# A nanobody on the strands and loops of SUMO

We started from a 116-residue nanobody, modelled against the small ubiquitin-related modifier (SUMO) of Panagrolaimus sp. JU765. Every structure and binding effect here was inferred by computation, and none was observed in an experiment.

The target sequence was: MSENEQKPQNNAEGGGIQAQDYIKLIVVGLDGIEVHFRVKYGASMEKLKKSYCECTGLHVNCFRFLFDGSRFGDEDTPKTLEMEENDVVQTFPELPCCLRCATAMKQK

The starting binder was: EVQLQASGGGLVQAGGSLRLSCAASRSLSSFYSLGWYRQAPGKQRELVASISRRGNPYYPDSVKGRFAISRDNAENTVYLQMNSLKPEDTAVYYCNTLTLRARYFWGQGTQVTVSS

Predicted structure:
Amino acid sequence: MSENEQKPQNNAEGGGIQAQDYIKLIVVGLDGIEVHFRVKYGASMEKLKKSYCECTGLHVNCFRFLFDGSRFGDEDTPKTLEMEENDVVQTFPELPCCLRCATAMKQK
Amino acid sequence: EVQLQASGGGLVQAGGSLRLSCAASRSLSSFYSLGWYRQAPGKQRELVASISRRGNPYYPDSVKGRFAISRDNAENTVYLQMNSLKPEDTAVYYCNTLTLRARYFWGQGTQVTVSS
Repeated sequence: MSENEQKPQNNAEGGGIQAQDYIKLIVVGLDGIEVHFRVKYGASMEKLKKSYCECTGLHVNCFRFLFDGSRFGDEDTPKTLEMEENDVVQTFPELPCCLRCATAMKQK
Repeated sequence: EVQLQASGGGLVQAGGSLRLSCAASRSLSSFYSLGWYRQAPGKQRELVASISRRGNPYYPDSVKGRFAISRDNAENTVYLQMNSLKPEDTAVYYCNTLTLRARYFWGQGTQVTVSS
């Protein structure tokens, strides 16, 4: 005898993003230049900040990083910030630190 | 394509107030964030206020407590209320939007001059 009974608890929200999974984030500066990163969901945002600065050739202290209207710290992760695939991080220059960082990067 | 129309600049005494407006050609809910920026002669353009899609405002320390960003979704307009103005706030003020595709669109600037 086969009954046509349905489980009422099949309403999963979909799988959560695990700490070892990667998501793509888009980091954009006021100049409109985008840099795309794949980051581990549980990994420190410090790595993203450093990688962005390597791409631009400026020190990390030359930038302010915002997500969803808030600055985030190096110890934050995409998981603690509840980021999703294709979320956007905005960068802004930190004057006059940018001037000092540009000078410090010119080594003899 | 996004068109932005900024207005409300002018000359004001130190300690005074001014409200800037920025009308957008599209629904404000279609943007990732909205922002006000300023640029004084010989300086880089700097953020003075932003508001996220969820309505979370951000202010740098230089204007926190004096400036307030707000939006009116029915009028597709973003506002910047500037209080306790100082001569150091003298600049051209710009509004912008950041789209869901991470593209910035900028409005024309409006001059704000604060006399001592």

Numbering runs sequentially along each chain, with no antibody scheme, and every mutation is in the binder.

The nanobody lay across the target's strands and neighbouring loops. In CDR1, Y32 rested on target V88 and hydrogen-bonded to its backbone and to D87, while S33 bonded to target Q90. In CDR2, S52, R54 and N56 surrounded target D68, and Y58 lay against target R64, L66 and R71. From CDR3, L98 met target V28 and Q90, A102 met V88, and Y104 met V28, L30 and Q90. Framework residues Y37, L47 and W106 between them covered target L30 and F92.

This design was our first baseline, the best so far against which each mutant was compared.

## The CDR2 and CDR3 contacts

R54K/Y58F/R103F/Y104R, placed in the baseline, shifted predicted binding very unfavorably. The mutant could not be positioned reliably, so we had only the old contacts to reason from. Phenylalanine lacks the hydroxyl with which Y58 could bond to target R64, and R104 put a charge where a ring had met the hydrophobic target residues V28 and L30. Either might have hurt, but four simultaneous mutations left the cause open.

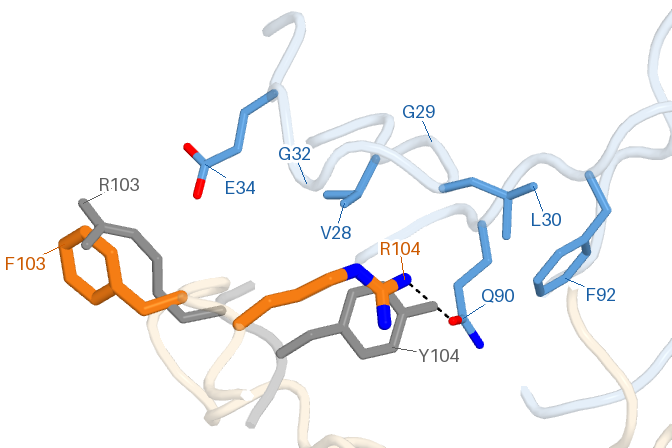
Y104R and R103F near target V28, L30, E34 and Q90, with old side chains gray, new ones orange and target residues blue. Dashes in these pictures mark polar contacts in a single prediction; the text counts only contacts that most of the models share.

Predicted binding after Y58M/A102W was far worse than the baseline's, again without a trustworthy complex. Methionine gave up the ring and hydroxyl that Y58 had presented to target R64, L66 and R71. Tryptophan also demanded much more room than the alanine beside target V88, and may have crowded it.

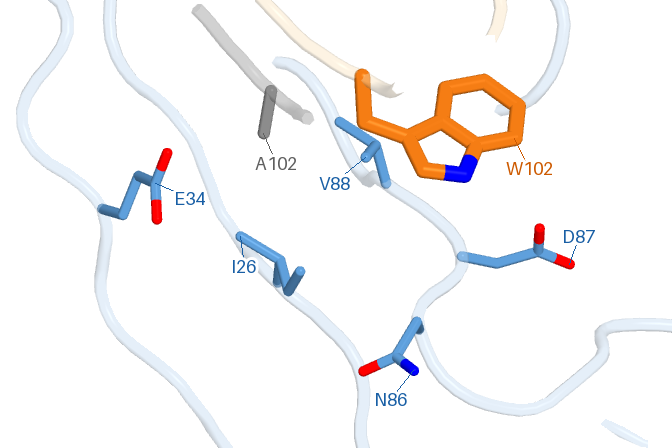
A102W near target I26, E34 and V88.

S33T/S52D/N56Q/L98H strongly disfavored binding in the prediction, and the binder's placement became uncertain. S52 and N56 had both hydrogen-bonded to target D68, so an aspartate at 52 would probably have faced a like charge. H98, meanwhile, made the contact with target V28 and Q90 more polar.

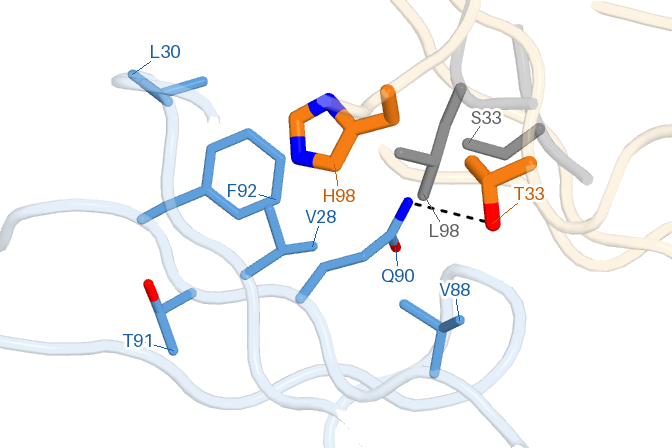
L98H and S33T near target V28, V88 and Q90.

## CDR1 and the loop around target D68

Under Y32N/R101N, the modelled interface became stronger, and this mutant became the baseline. The smaller N32 lost the tyrosine's hydrogen bonds to target D87 and V88 and only grazed V88. Position 101 brushed target E34 both before and after. Elsewhere, A102 gained contact with target V28, which might indicate that CDR3 had settled closer, but the contacts did not really explain the gain.

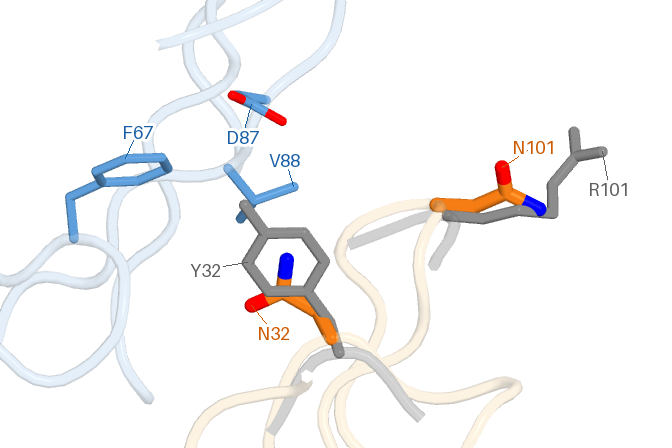
Y32N and R101N with target F67, D87 and V88.

Introducing Y58D/Y104W shifted computed binding sharply for the worse and left no dependable arrangement of the chains. In this baseline, Y58 had bonded to target R64 and leaned on L66 and G69, a surface that aspartate could hardly cover. Tryptophan kept position 104 aromatic, but lacked the hydroxyl suited to bonding with target Q90.

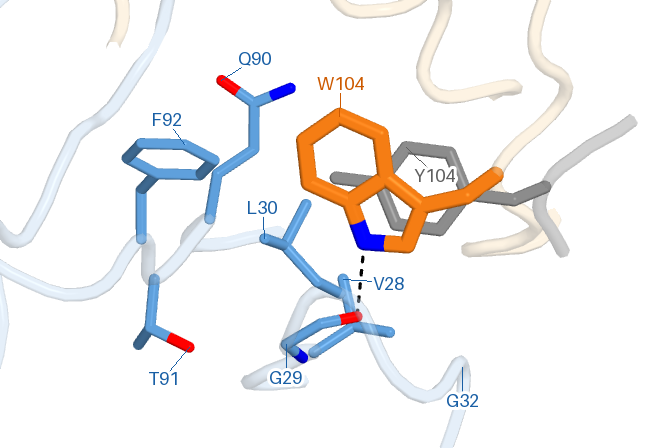
Y104W near target V28, L30 and Q90.

After S52V/N56D, binding was predicted to be much poorer than the baseline's, and the model found no convincing fit. S52 had hydrogen-bonded to target D68, and N56 to both its side chain and its backbone. Valine has no side-chain donor and aspartate would tend to repel D68, so both mutations plausibly worked against the same acid.

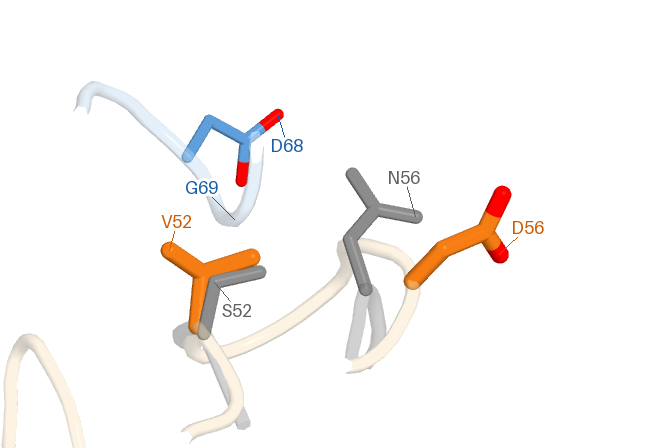
S52V and N56D, laid onto the earlier design's pose, beside target D68 and G69.

N56L/P57H/Y58N/R103Y heavily disfavored predicted binding, with the complex again unresolved. P57 and R103 had made only glancing contacts, with target G69 and E34 respectively. The likelier costs were leucine's inability to replace the bonds from N56 to target D68, and the loss of the Y58 ring over target L66.

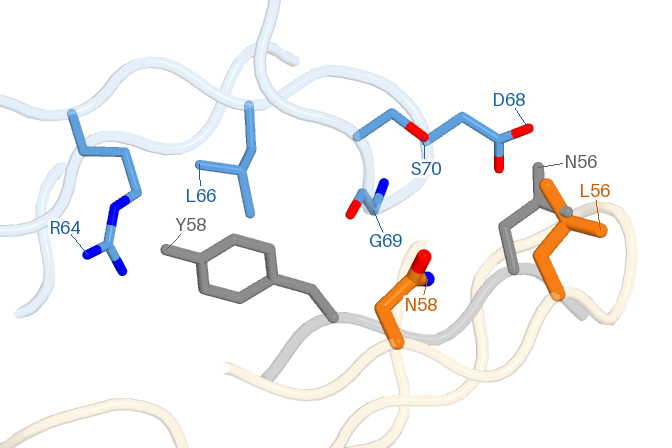
Y58N and N56L near target R64, L66, D68 and G69.

Under S33D/P57W, the computed interface became neither stronger nor weaker, so we kept the baseline. D33 still touched target Q90, though without the serine's hydrogen bond, and W57 skimmed target G69 just as proline had. Unless the two effects cancelled, that bond mattered little and position 57 had room to spare.

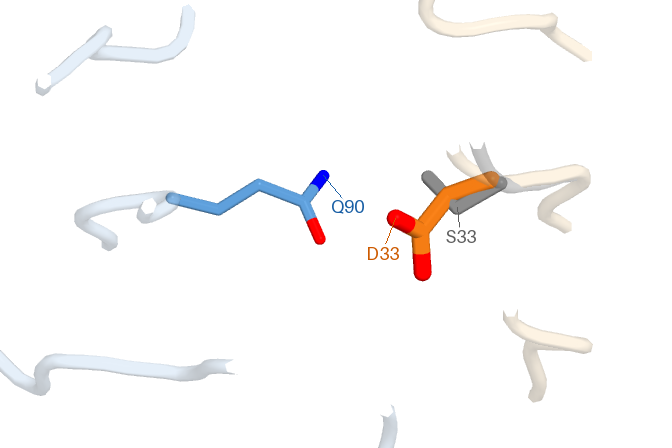
S33D beside target Q90.

## The hydrophobic strand surface and its rim

S50T/A102I, placed in the baseline, shifted predicted binding favorably, and both mutations were carried forward. T50, like the serine, made only slight contact with target L66. By this stage A102 reached target I26, V28, E34 and V88, and isoleucine met the same residues, while Y104 lost its contact with V28. A larger aliphatic side chain could have filled this mostly hydrophobic patch better, although it was never tested apart from S50T.

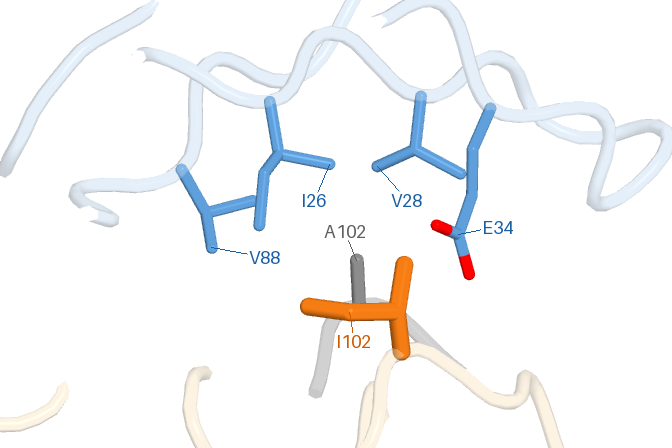
A102I among target I26, V28, E34 and V88.

Modelled binding after P57G/N101R was on par with the baseline's, and the pair was set aside. Glycine stayed at the fringe of target G69, the restored arginine just reached target E34, and Y58 lost its contact with G69. Both mutated positions appeared peripheral.

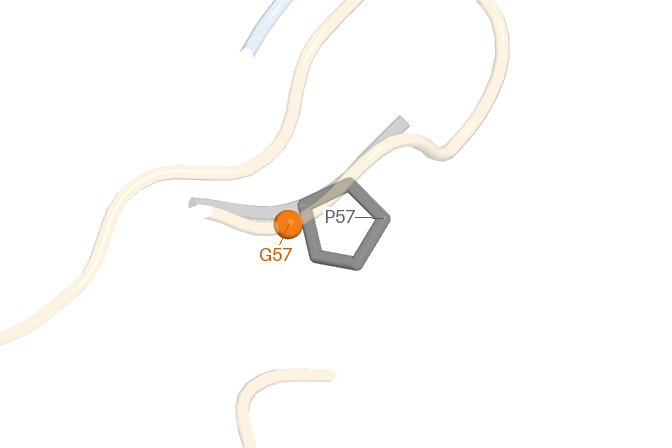
P57G, with no target residue close enough to be drawn.

N32I/L34A/P57G/N101R favored binding in the prediction and gave us a new baseline. N32 had by now come to rest on target V88, and isoleucine kept that contact with a more hydrophobic side chain. Binder position 34 had no steady contact in either form, and Y58 traded target G69 for R71. Because P57G/N101R alone had been neutral, the gain probably involved N32I, L34A or both. Isoleucine against valine made chemical sense, but an indirect effect of A34 remained possible.

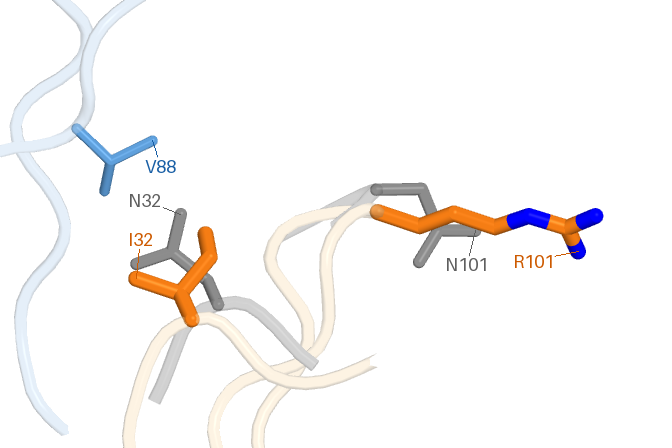
N32I and N101R, with target V88.

## The side chains facing target D68, L66 and Q90

Under R54K/Y104H, the predicted interface became far weaker. Lysine preserved both the close contact and the salt bridge with target D68. Histidine stayed against target L30, but exchanged the tyrosine's hydrogen bond to Q90 for one to the backbone of G29. That exchange was the visible difference and so the more likely cause, though lysine might also have been an imperfect substitute for arginine.

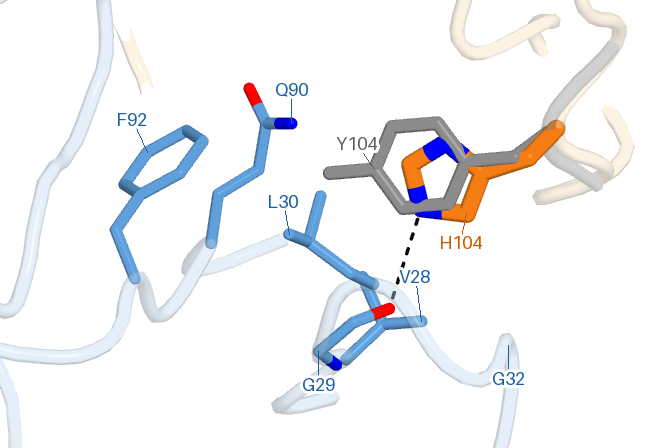
Y104H near target G29, L30 and Q90.

Adding R54Q/G57N to the baseline shifted computed binding unfavorably. Glutamine still lay against target D68 but, being uncharged, formed no salt bridge. N57 remained as marginal to target G69 as glycine had been. Since position 57 had accepted very different residues, the missing charge was the simpler explanation.

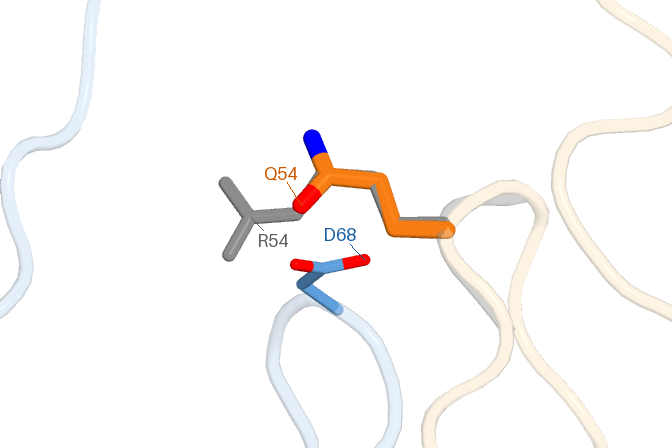
R54Q beside target D68.

Predicted binding after I32L/N56K/N96V/I102R was worse than the baseline's, despite several new contacts. R102 kept the isoleucine's neighbours and added a salt bridge to target E34, and T50 reached target F92. L32 still met target V88, while V96 lost a faint contact with target L30. K56 abandoned the hydrogen bonds to target D68, instead touching G69 and bonding to S70. Losing those bonds, or placing a charge among the hydrophobic neighbours of 102, may have outweighed the additions.

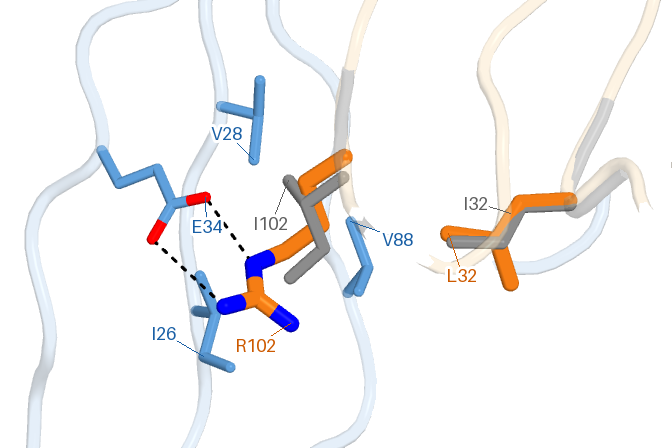
I102R and I32L with target I26, V28, E34 and V88.

R54N/L98A/I102V/Y104S greatly disfavored modelled binding, and no credible docking emerged. Every mutation shortened a contacting side chain. Together they removed the charge facing target D68, took bulk away from target Q90, trimmed the residue over I26, V28 and V88, and removed the ring from L30. We could not apportion the loss.

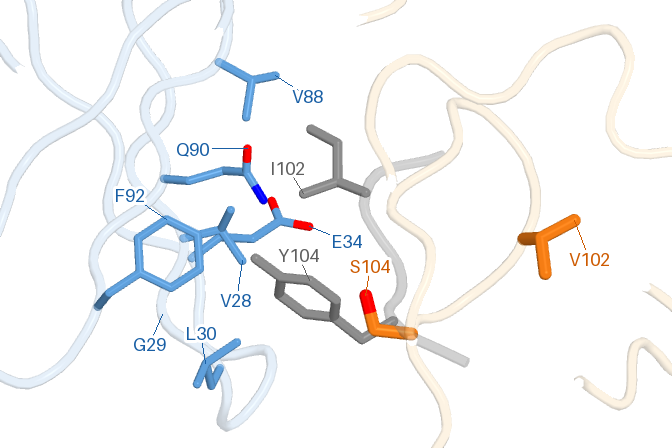
Y104S and I102V, laid onto the earlier design's pose, near target V28, L30, V88 and Q90.

Under I102F/Y104I, the interface was computed to become much weaker. Phenylalanine met the same target residues as I102 had. Isoleucine at 104 touched target L30 and G32 but could not hydrogen-bond to Q90, and Y58 lost its contact with target R71. As with histidine, hydrophobic contact with L30 seemed insufficient at 104, although F102 may have shared the blame.

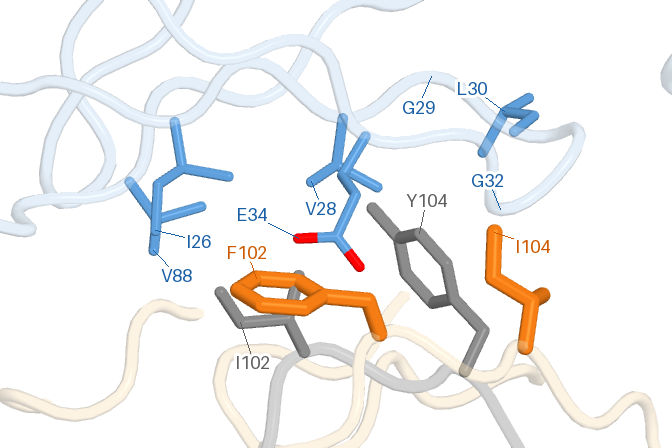
I102F and Y104I near target I26, V28, L30, G32 and V88.

A34L/Y58D, placed in the baseline, shifted predicted binding steeply downward. D58 formed salt bridges with target R64 and R71 and still touched L66 and R71, but no longer lay along R64 as tyrosine had. Exposed salt bridges compete with water, and these may have been a poor exchange for a broad ring. L34 made no steady contact, yet it reversed a mutation from the previous gain, so it could have contributed indirectly.

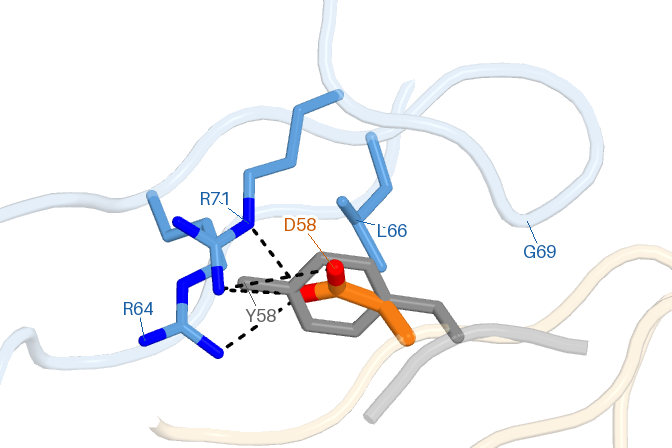
Y58D among target R64, L66 and R71.

After L98H/I102Y, expected binding was far below the baseline's, and the binder had no well-defined position. Histidine replaced the leucine resting on target Q90, while tyrosine brought a bulky ring and a hydroxyl to the patch around target I26, V28 and V88. Either could have disturbed the fit of CDR3.

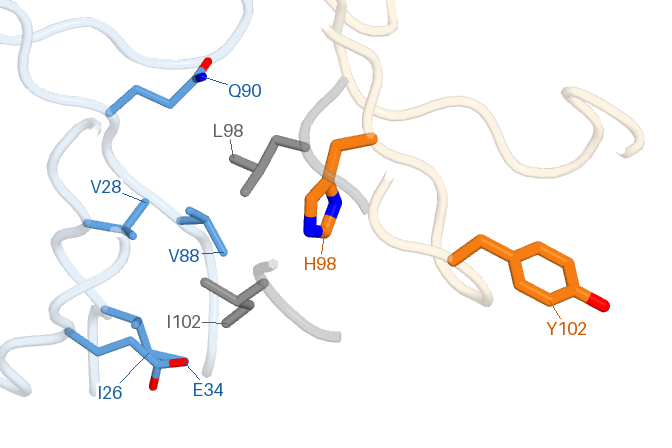
I102Y and L98H, laid onto the earlier design's pose, near target I26, V28, V88 and Q90.

G57T/Y104S strongly disfavored predicted binding. T57, like glycine, only brushed target G69. Serine at 104 lost all steady contact, including the tyrosine's hold on target L30 and its bond to Q90. With 57 apparently tolerant, this was our clearest indication that a hydroxyl at 104 needed the ring's reach and surface.

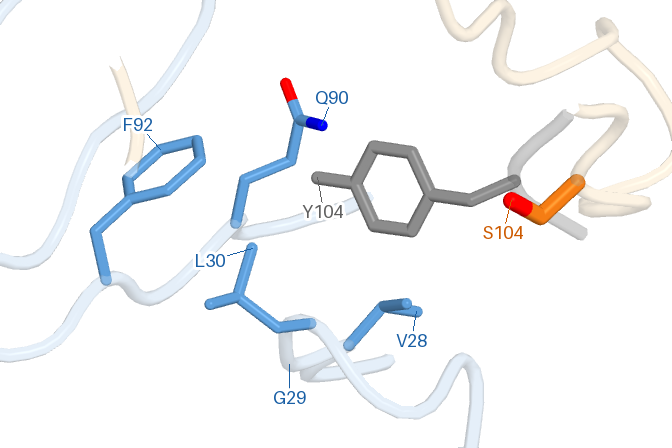
Y104S near target V28, L30 and Q90.

## The interface as a whole

The best design was the baseline established by N32I/L34A/P57G/N101R. It differed from the start by Y32I/L34A/S50T/P57G/A102I, with position 101 back to arginine. Its predicted binding was far better than the starting design's, and its interface was modelled with confidence.

Its sequence was: EVQLQASGGGLVQAGGSLRLSCAASRSLSSFISAGWYRQAPGKQRELVATISRRGNGYYPDSVKGRFAISRDNAENTVYLQMNSLKPEDTAVYYCNTLTLRIRYFWGQGTQVTVSS

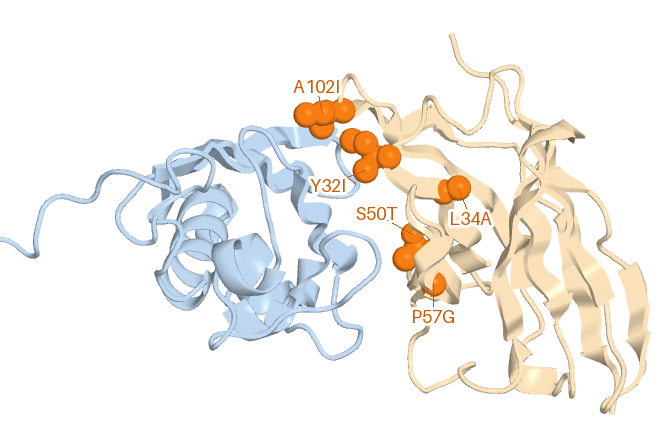
The final complex, with the target pale blue, the binder pale orange and side chains that differ from the start shown as orange spheres.

The predictions favored aliphatic side chains over the target's hydrophobic strands, with I32 on target V88 and I102 among target I26, V28, E34 and V88. L98 stayed against target Q90, while framework Y37, L47 and W106, which were never varied, covered target L30 and F92. Around target D68, the preferred arrangement was small hydrogen-bond donors at binder positions 52 and 56 and an arginine at 54.

Tyrosine was favored at binder position 58, spanning target R64, L66 and R71, and at 104, joining contact with target L30 to a hydrogen bond with Q90. Every mutant that replaced either was predicted to bind far worse. Positions 57 and 101 looked permissive, and 33 accepted aspartate.

Because mutations always came in groups, these preferences remained inferences. Within that limit, the predictions argued against acids or nonpolar residues facing target D68, against histidine at 98, against aromatic or charged residues at 102, and against giving up a well-fitted hydrophobic or aromatic side chain merely to gain a salt bridge.